Scientist: The target is a bacterial ribosomal subunit interface protein, and the starting design is a 73-residue minibinder.

Target sequence: MHVEVRTDNHIHGSEKLFEEIAGGLKEALKHHEGQITRVEVHLADVNGPKGAANDKRCLMEARLAGHQPIVASHQASTIDDAVDGASEKLARSLESTLGRLHDPKGQQTSIGGDQVI

Starting binder: QPYVITAGMTARQLTAMARRLRTRDEKRELLTDLRSIAAIQASRAGEEIEAPLYSPEYKRAVREAVKEVEKLV

Backbone model:
């Protein structure tokens, strides 16, 4: 799966940071990696009043074959914690979604009409 | 995870999902997630990004869902 990381104007991005995020995400999602085509990671620093906490937001969009993109997000005081929280939520959402779509024979290919909550 | 968010959901679908959650804490968690999505969508305002996450329809759906789910917590 391909991982792309995007930052807003308030977060200094670096190749090292992006590689760490991609590596951690591939490990967290390794159980579903064959079903994920791409994950986009969006980082933002929502600057509150001076001294604000939990300013970091991470939003992940996982693109799957035959399913609408799954979205997970988390806010925290550091980029690392925001990413870790969003990764955990994404993994849980993938487990819940792909467990319901799971078929060893792989016969069902249904988008939009098959999801029931 | 008691819920799954997708980039194709309408405000009605997001709100219905919130109503089906069993506890107020789960509804607050969903509300926090929706607020984070809206914040990131707003942080990239003025950029032309062609993705379902940033479509005008989905941005409106998330904003409306935030208002509706706030009433449930």
């Amino acid at each position: 799966m391909h991982v792309e990381v995007r930052t807003d104007n308030h977060i200094h991005g670096s190749e090292k940071l992006f590689e760490e995020i991609a590596g951690g995400l591939k490990e967290a999602l390794k159980h579903h990696e064959g079903q994920i085509t791409r994950v986009e990671v969006h980082l933002a620093d929502v600057n509150g009043p001076k001294g604000a906490a939990n300013d970091k937001r991470c939003l992940m969009e996982a693109r799957l074959a035959g399913h609408q993109p799954i979205v997970a997000s988390h806010q925290a005081s550091t980029i690392d914690d925001a990413v870790d929280g969003a990764s955990e939520k994404l993994a849980r959402s993938l487990e819940s979604t792909l467990g319901r779509l799971h078929d060893p024979k792989g016969q069902q290919t249904s988008i939009g009409g098959d999801q029931v909550i | 995870q008691p819920y799954v968010i997708t980039a194709g959901m309408t405000a009605r679908q997001l709100t219905a999902m919130a109503r089906r959650l069993r506890t107020r804490d789960e509804k607050r968690e969903l509300l926090t997630d929706l607020r984070s999505i809206a914040a990131i969508q707003a942080s990239r305002a003025g950029e032309e990004i062609e993705a379902p996450l940033y479509s005008p329809e989905y941005k409106r759906a998330v904003r409306e869902a935030v208002k509706e789910v706030e009433k449930l917590v």

Where does the binder sit?

Colleague: Across the target's strands, reaching the neighboring loops and a helix. Every structure and outcome here is predicted, and none comes from a binding measurement.

Scientist: What does Q1I/I5M/A51V do to the binder?

Colleague: It is predicted to be neutral, so the start stays. Ile1 rests against target Arg92 as glutamine does. Met5 keeps the backbone hydrogen bond to target Val71 but loses the packing there, while Val51 reaches target Glu40. The gains and losses may cancel.

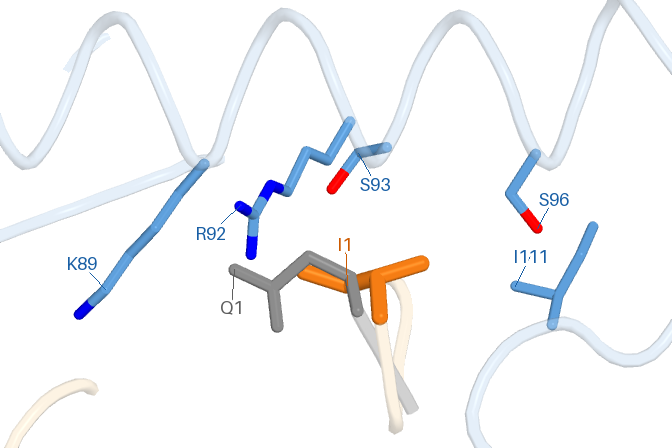
Q1I near target Arg92 and Ser93, with the old side chain gray, the new one orange and target residues blue. Throughout, dashed lines are the polar contacts of just the one model drawn; the text counts only contacts that most of the models share.

Scientist: And S36E/P52Y?

Colleague: Again the prediction is neutral, and neither change is kept. Binder position 36, on the second helix, trades a hydrogen bond to target Gln75 for one to Ser73 and a salt bridge with Lys89. Binder Thr32 also leaves Gln75, and Tyr52 finds no lasting partner.

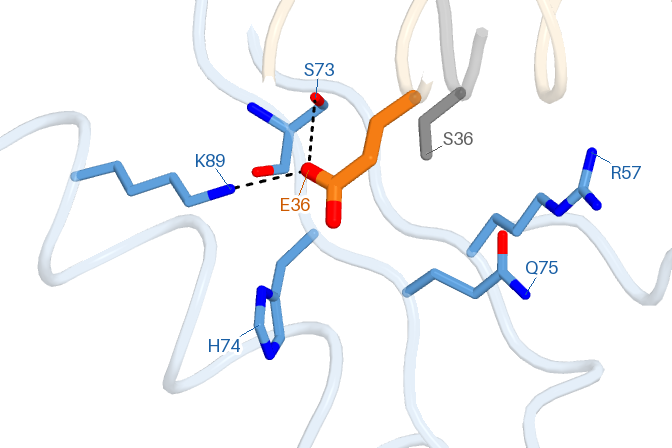
S36E with target Ser73, His74, Gln75 and Lys89.

Scientist: How does Q1W/D33S fare?

Colleague: That pair is predicted to be deleterious. Trp1 still lies against target Arg92. Ser33 preserves the backbone hydrogen bond to target Ser73 but, being uncharged, cannot replace aspartate's salt bridge with Lys89. That is a plausible cause, though neither change is isolated.

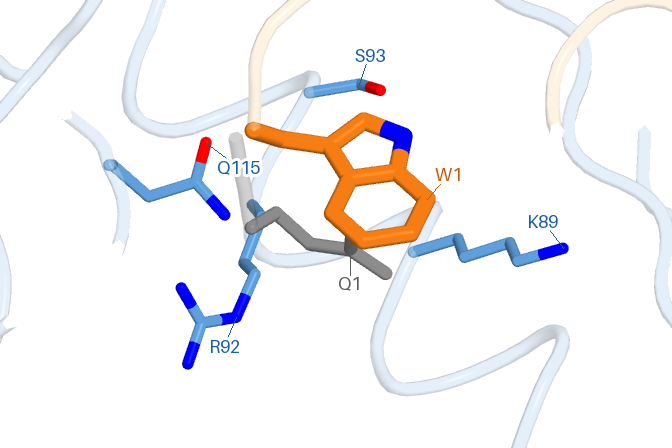
Q1W beside target Lys89, Arg92 and Ser93.

Scientist: What about V4I/I5F?

Colleague: It comes out as deleterious. Binder Val4 nestles against target Ile70 and Ser93, whereas isoleucine retains only Ser93. Phe5 maintains the contacts with target Val71, so suspicion falls on position 4.

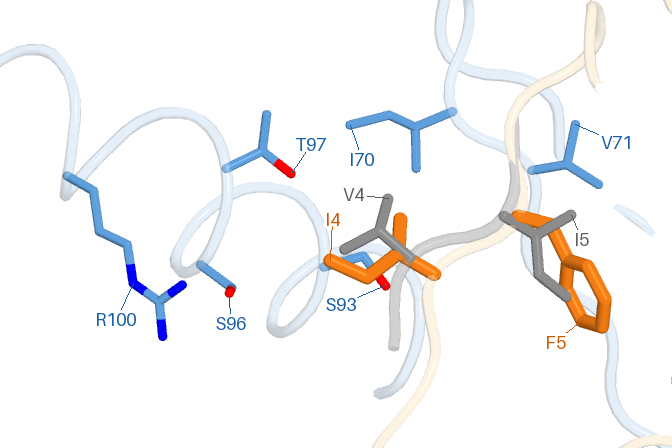
V4I and I5F near target Ile70, Val71 and Ser93.

Scientist: And V4Y alone?

Colleague: This too is predicted to be deleterious. Tyrosine likewise keeps target Ser93 and loses Ile70. Since both larger side chains give up that hydrophobic contact, valine's compact shape seems the better fit.

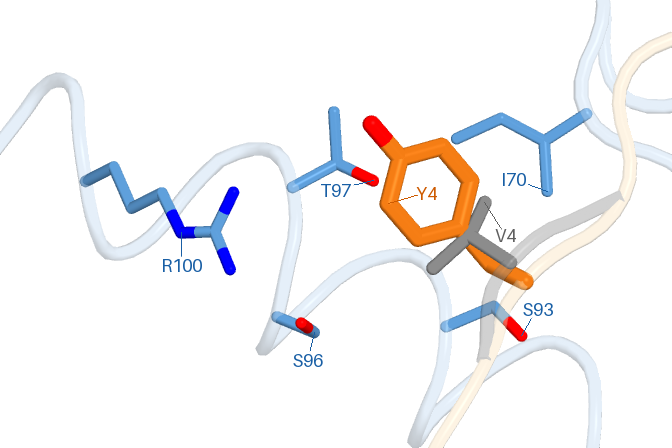
V4Y with target Ile70, Ser93 and Thr97.

Scientist: What happens with Y3W/A51W?

Colleague: A deleterious effect is predicted. Binder position 3 only grazes target Ser93 either way. Unlike the small alanine, Trp51 spreads over target Arg38, Glu40, Glu61 and Arg63, and hydrogen-bonds to Glu40. The added contacts don't explain the decline, although shielding charged groups from water can be costly.

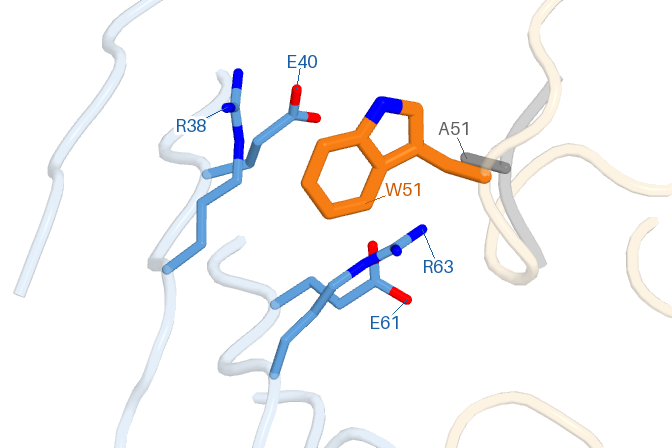
A51W among target Arg38, Glu40, Glu61 and Arg63.

Scientist: What of D33W/R35Y/P52K?

Colleague: That design is predicted to be strongly deleterious. It cannot be placed reliably on the target, so there are no new contacts to interpret. It removes the aspartate that pairs with target Lys89, but any of the changes could be responsible.

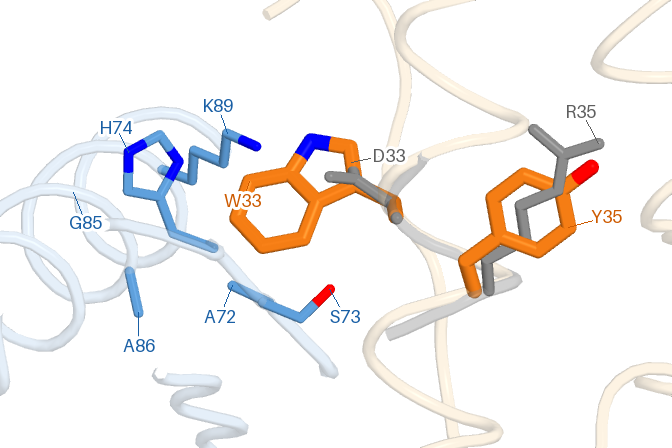
D33W and R35Y, laid onto the earlier design's pose, near target Ser73, His74 and Lys89.

Scientist: And Y54F?

Colleague: This change is predicted to be beneficial and gives the best design so far. Removing the hydroxyl ends a hydrogen bond to target His42, yet the ring still leans on that histidine, and binder Leu53 gains contact with target Val71. Perhaps that hydrogen bond does not repay the cost of taking the hydroxyl out of water.

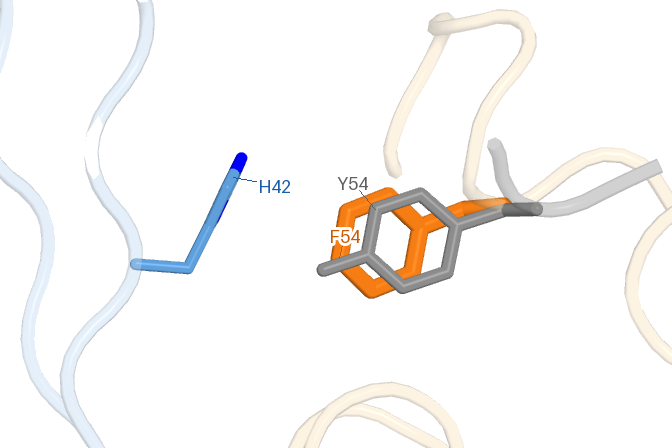
Y54F beside target His42.

Scientist: With Phe54 in place, what does S36D/I40V/L53A do?

Colleague: The combination is predicted to be beneficial, and it carries forward. Asp36 turns serine's hydrogen bond with target Arg57 into a salt bridge and bonds to the Gln75 backbone. Val40 covers less than isoleucine but holds target Arg57 and Leu59. Ala53 gives up target Leu59 and Val71, while its backbone hydrogen-bonds to Glu61. The polar gains may outweigh the lost packing, but no single change can take the credit.

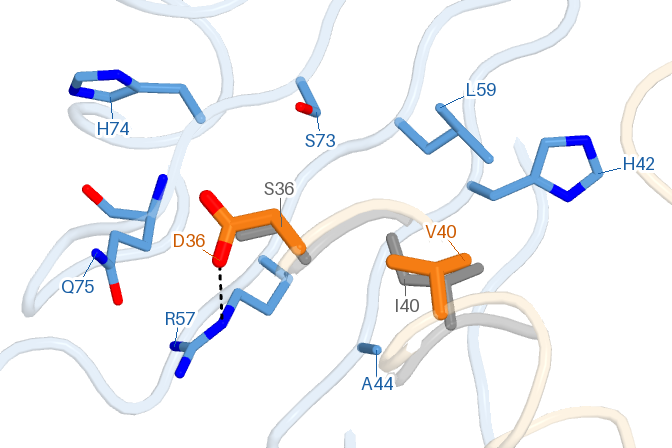
I40V and S36D with target His42, Arg57, Leu59 and Gln75.

Scientist: How about A7G/D33S on that design?

Colleague: It is predicted to be deleterious. Gly7 retains the backbone hydrogen bond to target Pro69 but lacks the methyl group that rests on it. Ser33 again forfeits the salt bridge with target Lys89. Either loss could matter.

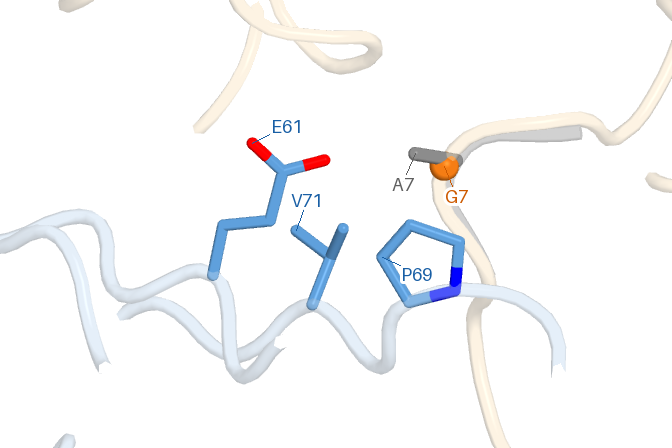
A7G near target Glu61, Pro69 and Val71.

Scientist: And I5W/S43Y?

Colleague: The predicted effect is strongly deleterious. Trp5 adds packing against target Val71. Where serine only brushes the surface, Tyr43 hydrogen-bonds to target Asp8 and His10 and lies along Ala44 to Val46. Meanwhile, binder Asp33 and Asp36 lose their hydrogen bonds to target Ser73 and Gln75. The extra bulk may unseat the helix.

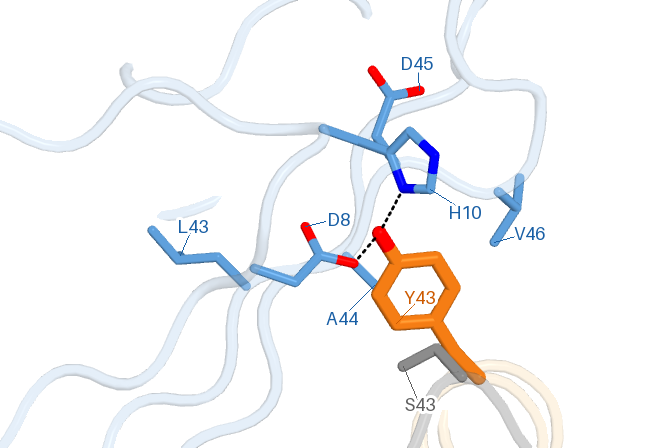
S43Y with target Asp8, His10, Ala44 and Val46.

Scientist: What does G8S/D36N/Q41S give?

Colleague: A neutral prediction, so the best design so far stands. Ser8 gains a hydrogen bond to target Gln68, Asn36 swaps the salt bridge with target Arg57 for a hydrogen bond to Ser73, and binder position 41 remains unengaged. The binder also shifts, pairing its Glu29 with target Lys89 while its Glu50 and Pro52 lose contacts. These exchanges appear to balance.

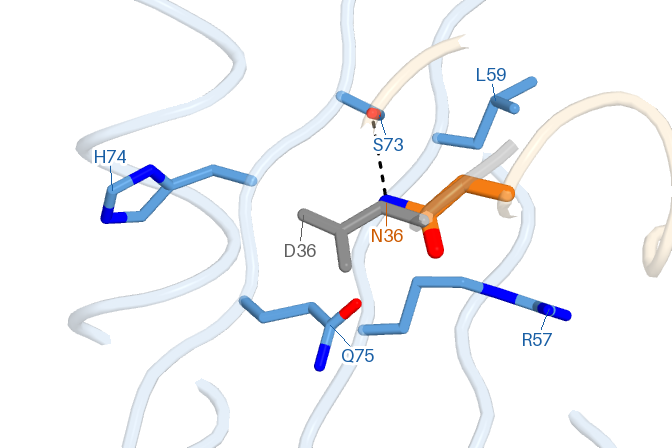
D36N near target Arg57, Ser73 and Gln75.

Scientist: And Q1Y by itself?

Colleague: It is predicted to be deleterious. Tyrosine sits against target Arg92 just as glutamine does, so the contacts offer no explanation.

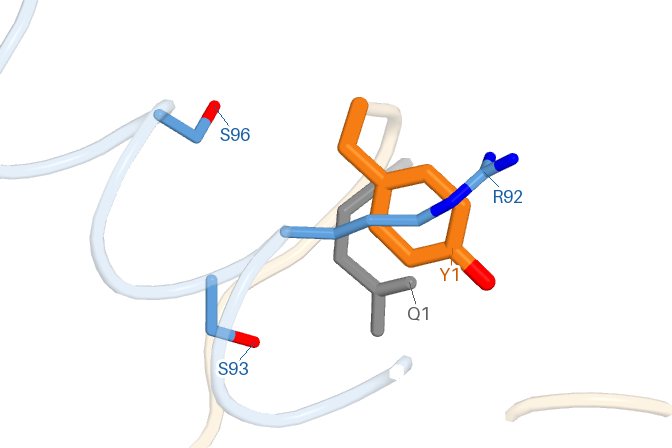
Q1Y beside target Arg92, Ser93 and Ser96.

Scientist: How does Y3H/A7R/D36S compare?

Colleague: That set comes out as deleterious. His3, like tyrosine, only skims the target. Arg7 gains a salt bridge with target Glu61, but Ser36 abandons target Arg57 for Ser73 and the His74 backbone. Binder Asp33 and Glu50 also lose their backbone hydrogen bonds to the target, so the new charge pair may not cover the losses.

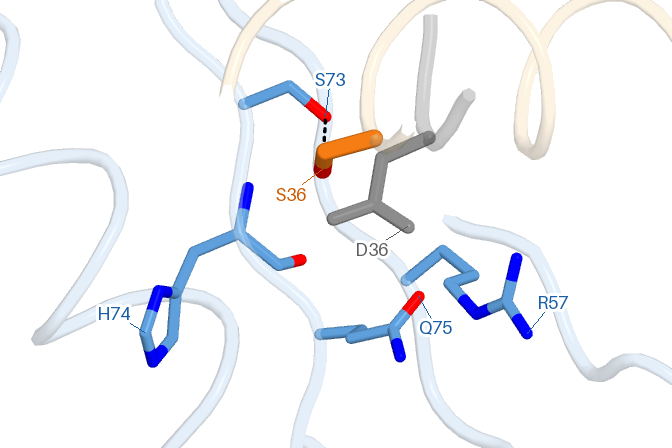
D36S with target Arg57, Ser73, His74 and Gln75.

Scientist: What about D36N/R44F?

Colleague: The pair is predicted to be beneficial, making this the best design so far. Binder Arg44 meets only target Asp8, whereas Phe44 lies across Arg6, Thr7, Asp8, His42 and Leu43. Asn36 holds target Arg57 by a hydrogen bond instead of a salt bridge. A flat, uncharged ring plausibly suits the surface near target Arg6 better than another positive charge, though its effect is not isolated.

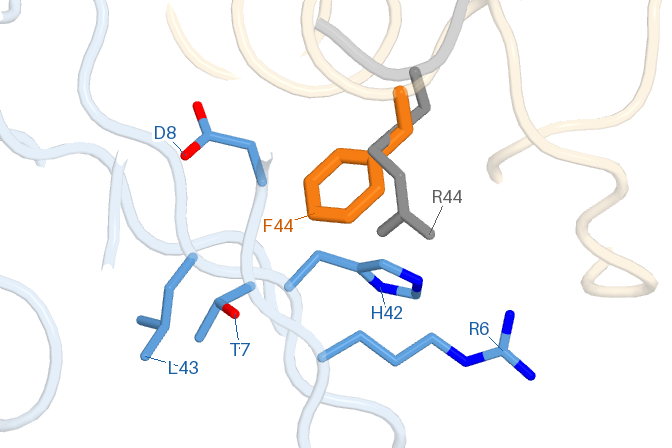
R44F among target Arg6, Thr7, Asp8, His42 and Leu43.

Scientist: From there, what does F44V/A51W do?

Colleague: The prediction is deleterious. Val44 no longer reaches the patch that phenylalanine covers. Trp51 again spreads over target Arg38, Glu40 and Glu61, which apparently does not compensate and may carry its own cost.

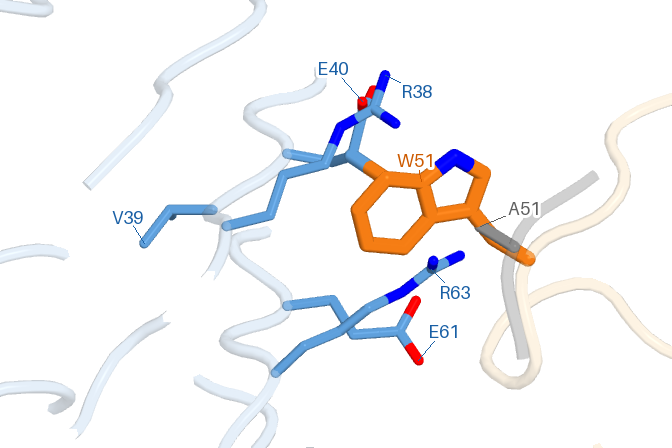
A51W near target Arg38, Val39, Glu40 and Glu61.

Scientist: And D33Y/N36Q?

Colleague: Together they are predicted to be deleterious. Tyr33 touches target Ser73 and Lys89 but cannot form the salt bridge. The longer Gln36 keeps target Gln75 and loses Arg57. Both basic residues thus lose a polar partner, which may explain the result.

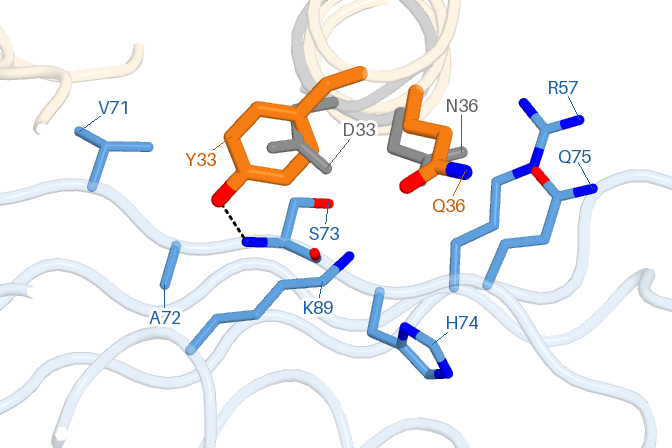
N36Q and D33Y with target Arg57, Ser73, Gln75 and Lys89.

Scientist: How does Q1M/F44T/F54V turn out?

Colleague: It is predicted to be deleterious. Met1 stays against target Arg92 but lacks glutamine's hydrogen bond to Ser93. Thr44 scarcely reaches target His42, and Val54 loses target His42 and Leu59. Removing the rings probably leaves this surface poorly covered.

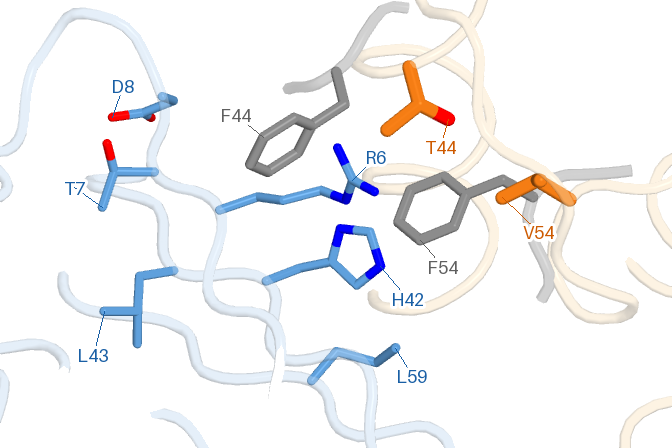
F44T and F54V near target Arg6, Asp8, His42 and Leu59.

Scientist: Which design is best overall?

Colleague: The one carrying S36N/I40V/R44F/L53A/Y54F relative to the start. It is predicted to be far better than the starting design, with a confidently modelled interface.

Final binder: QPYVITAGMTARQLTAMARRLRTRDEKRELLTDLRNIAAVQASFAGEEIEAPAFSPEYKRAVREAVKEVEKLV

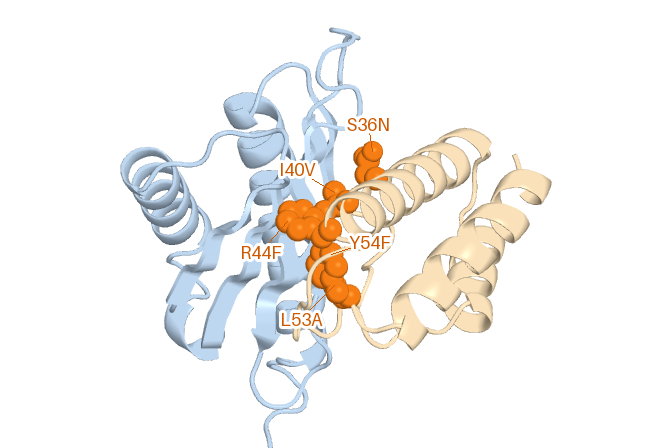
The whole final complex, with the target pale blue, the binder pale orange and side chains that differ from the start as orange spheres.

Scientist: So what does this target want from a binder?

Colleague: The predictions favor nonpolar rings around target His42: binder Phe44 toward target Arg6 and Asp8, and phenylalanine rather than tyrosine at 54. Binder Ile37 and Val40 add aliphatic contact with target Leu59. On the same helix, they favor Asp33 opposite target Lys89, and a short polar residue at 36, asparagine or aspartate, that engages target Arg57.

In the binder's opening loop, they favor glutamine over aromatic residues at 1, a compact valine at 4 against target Ile70, and backbone hydrogen bonds from positions 5 and 7 to target Val71 and Pro69.

They disfavor enlarging Val4 and, on the evidence of combined changes only, replacing Asp33, shrinking the phenylalanines, or putting bulky rings at binder positions 43 and 51. Extra contact alone does not ensure better predicted binding, especially when existing hydrogen bonds are lost along with it.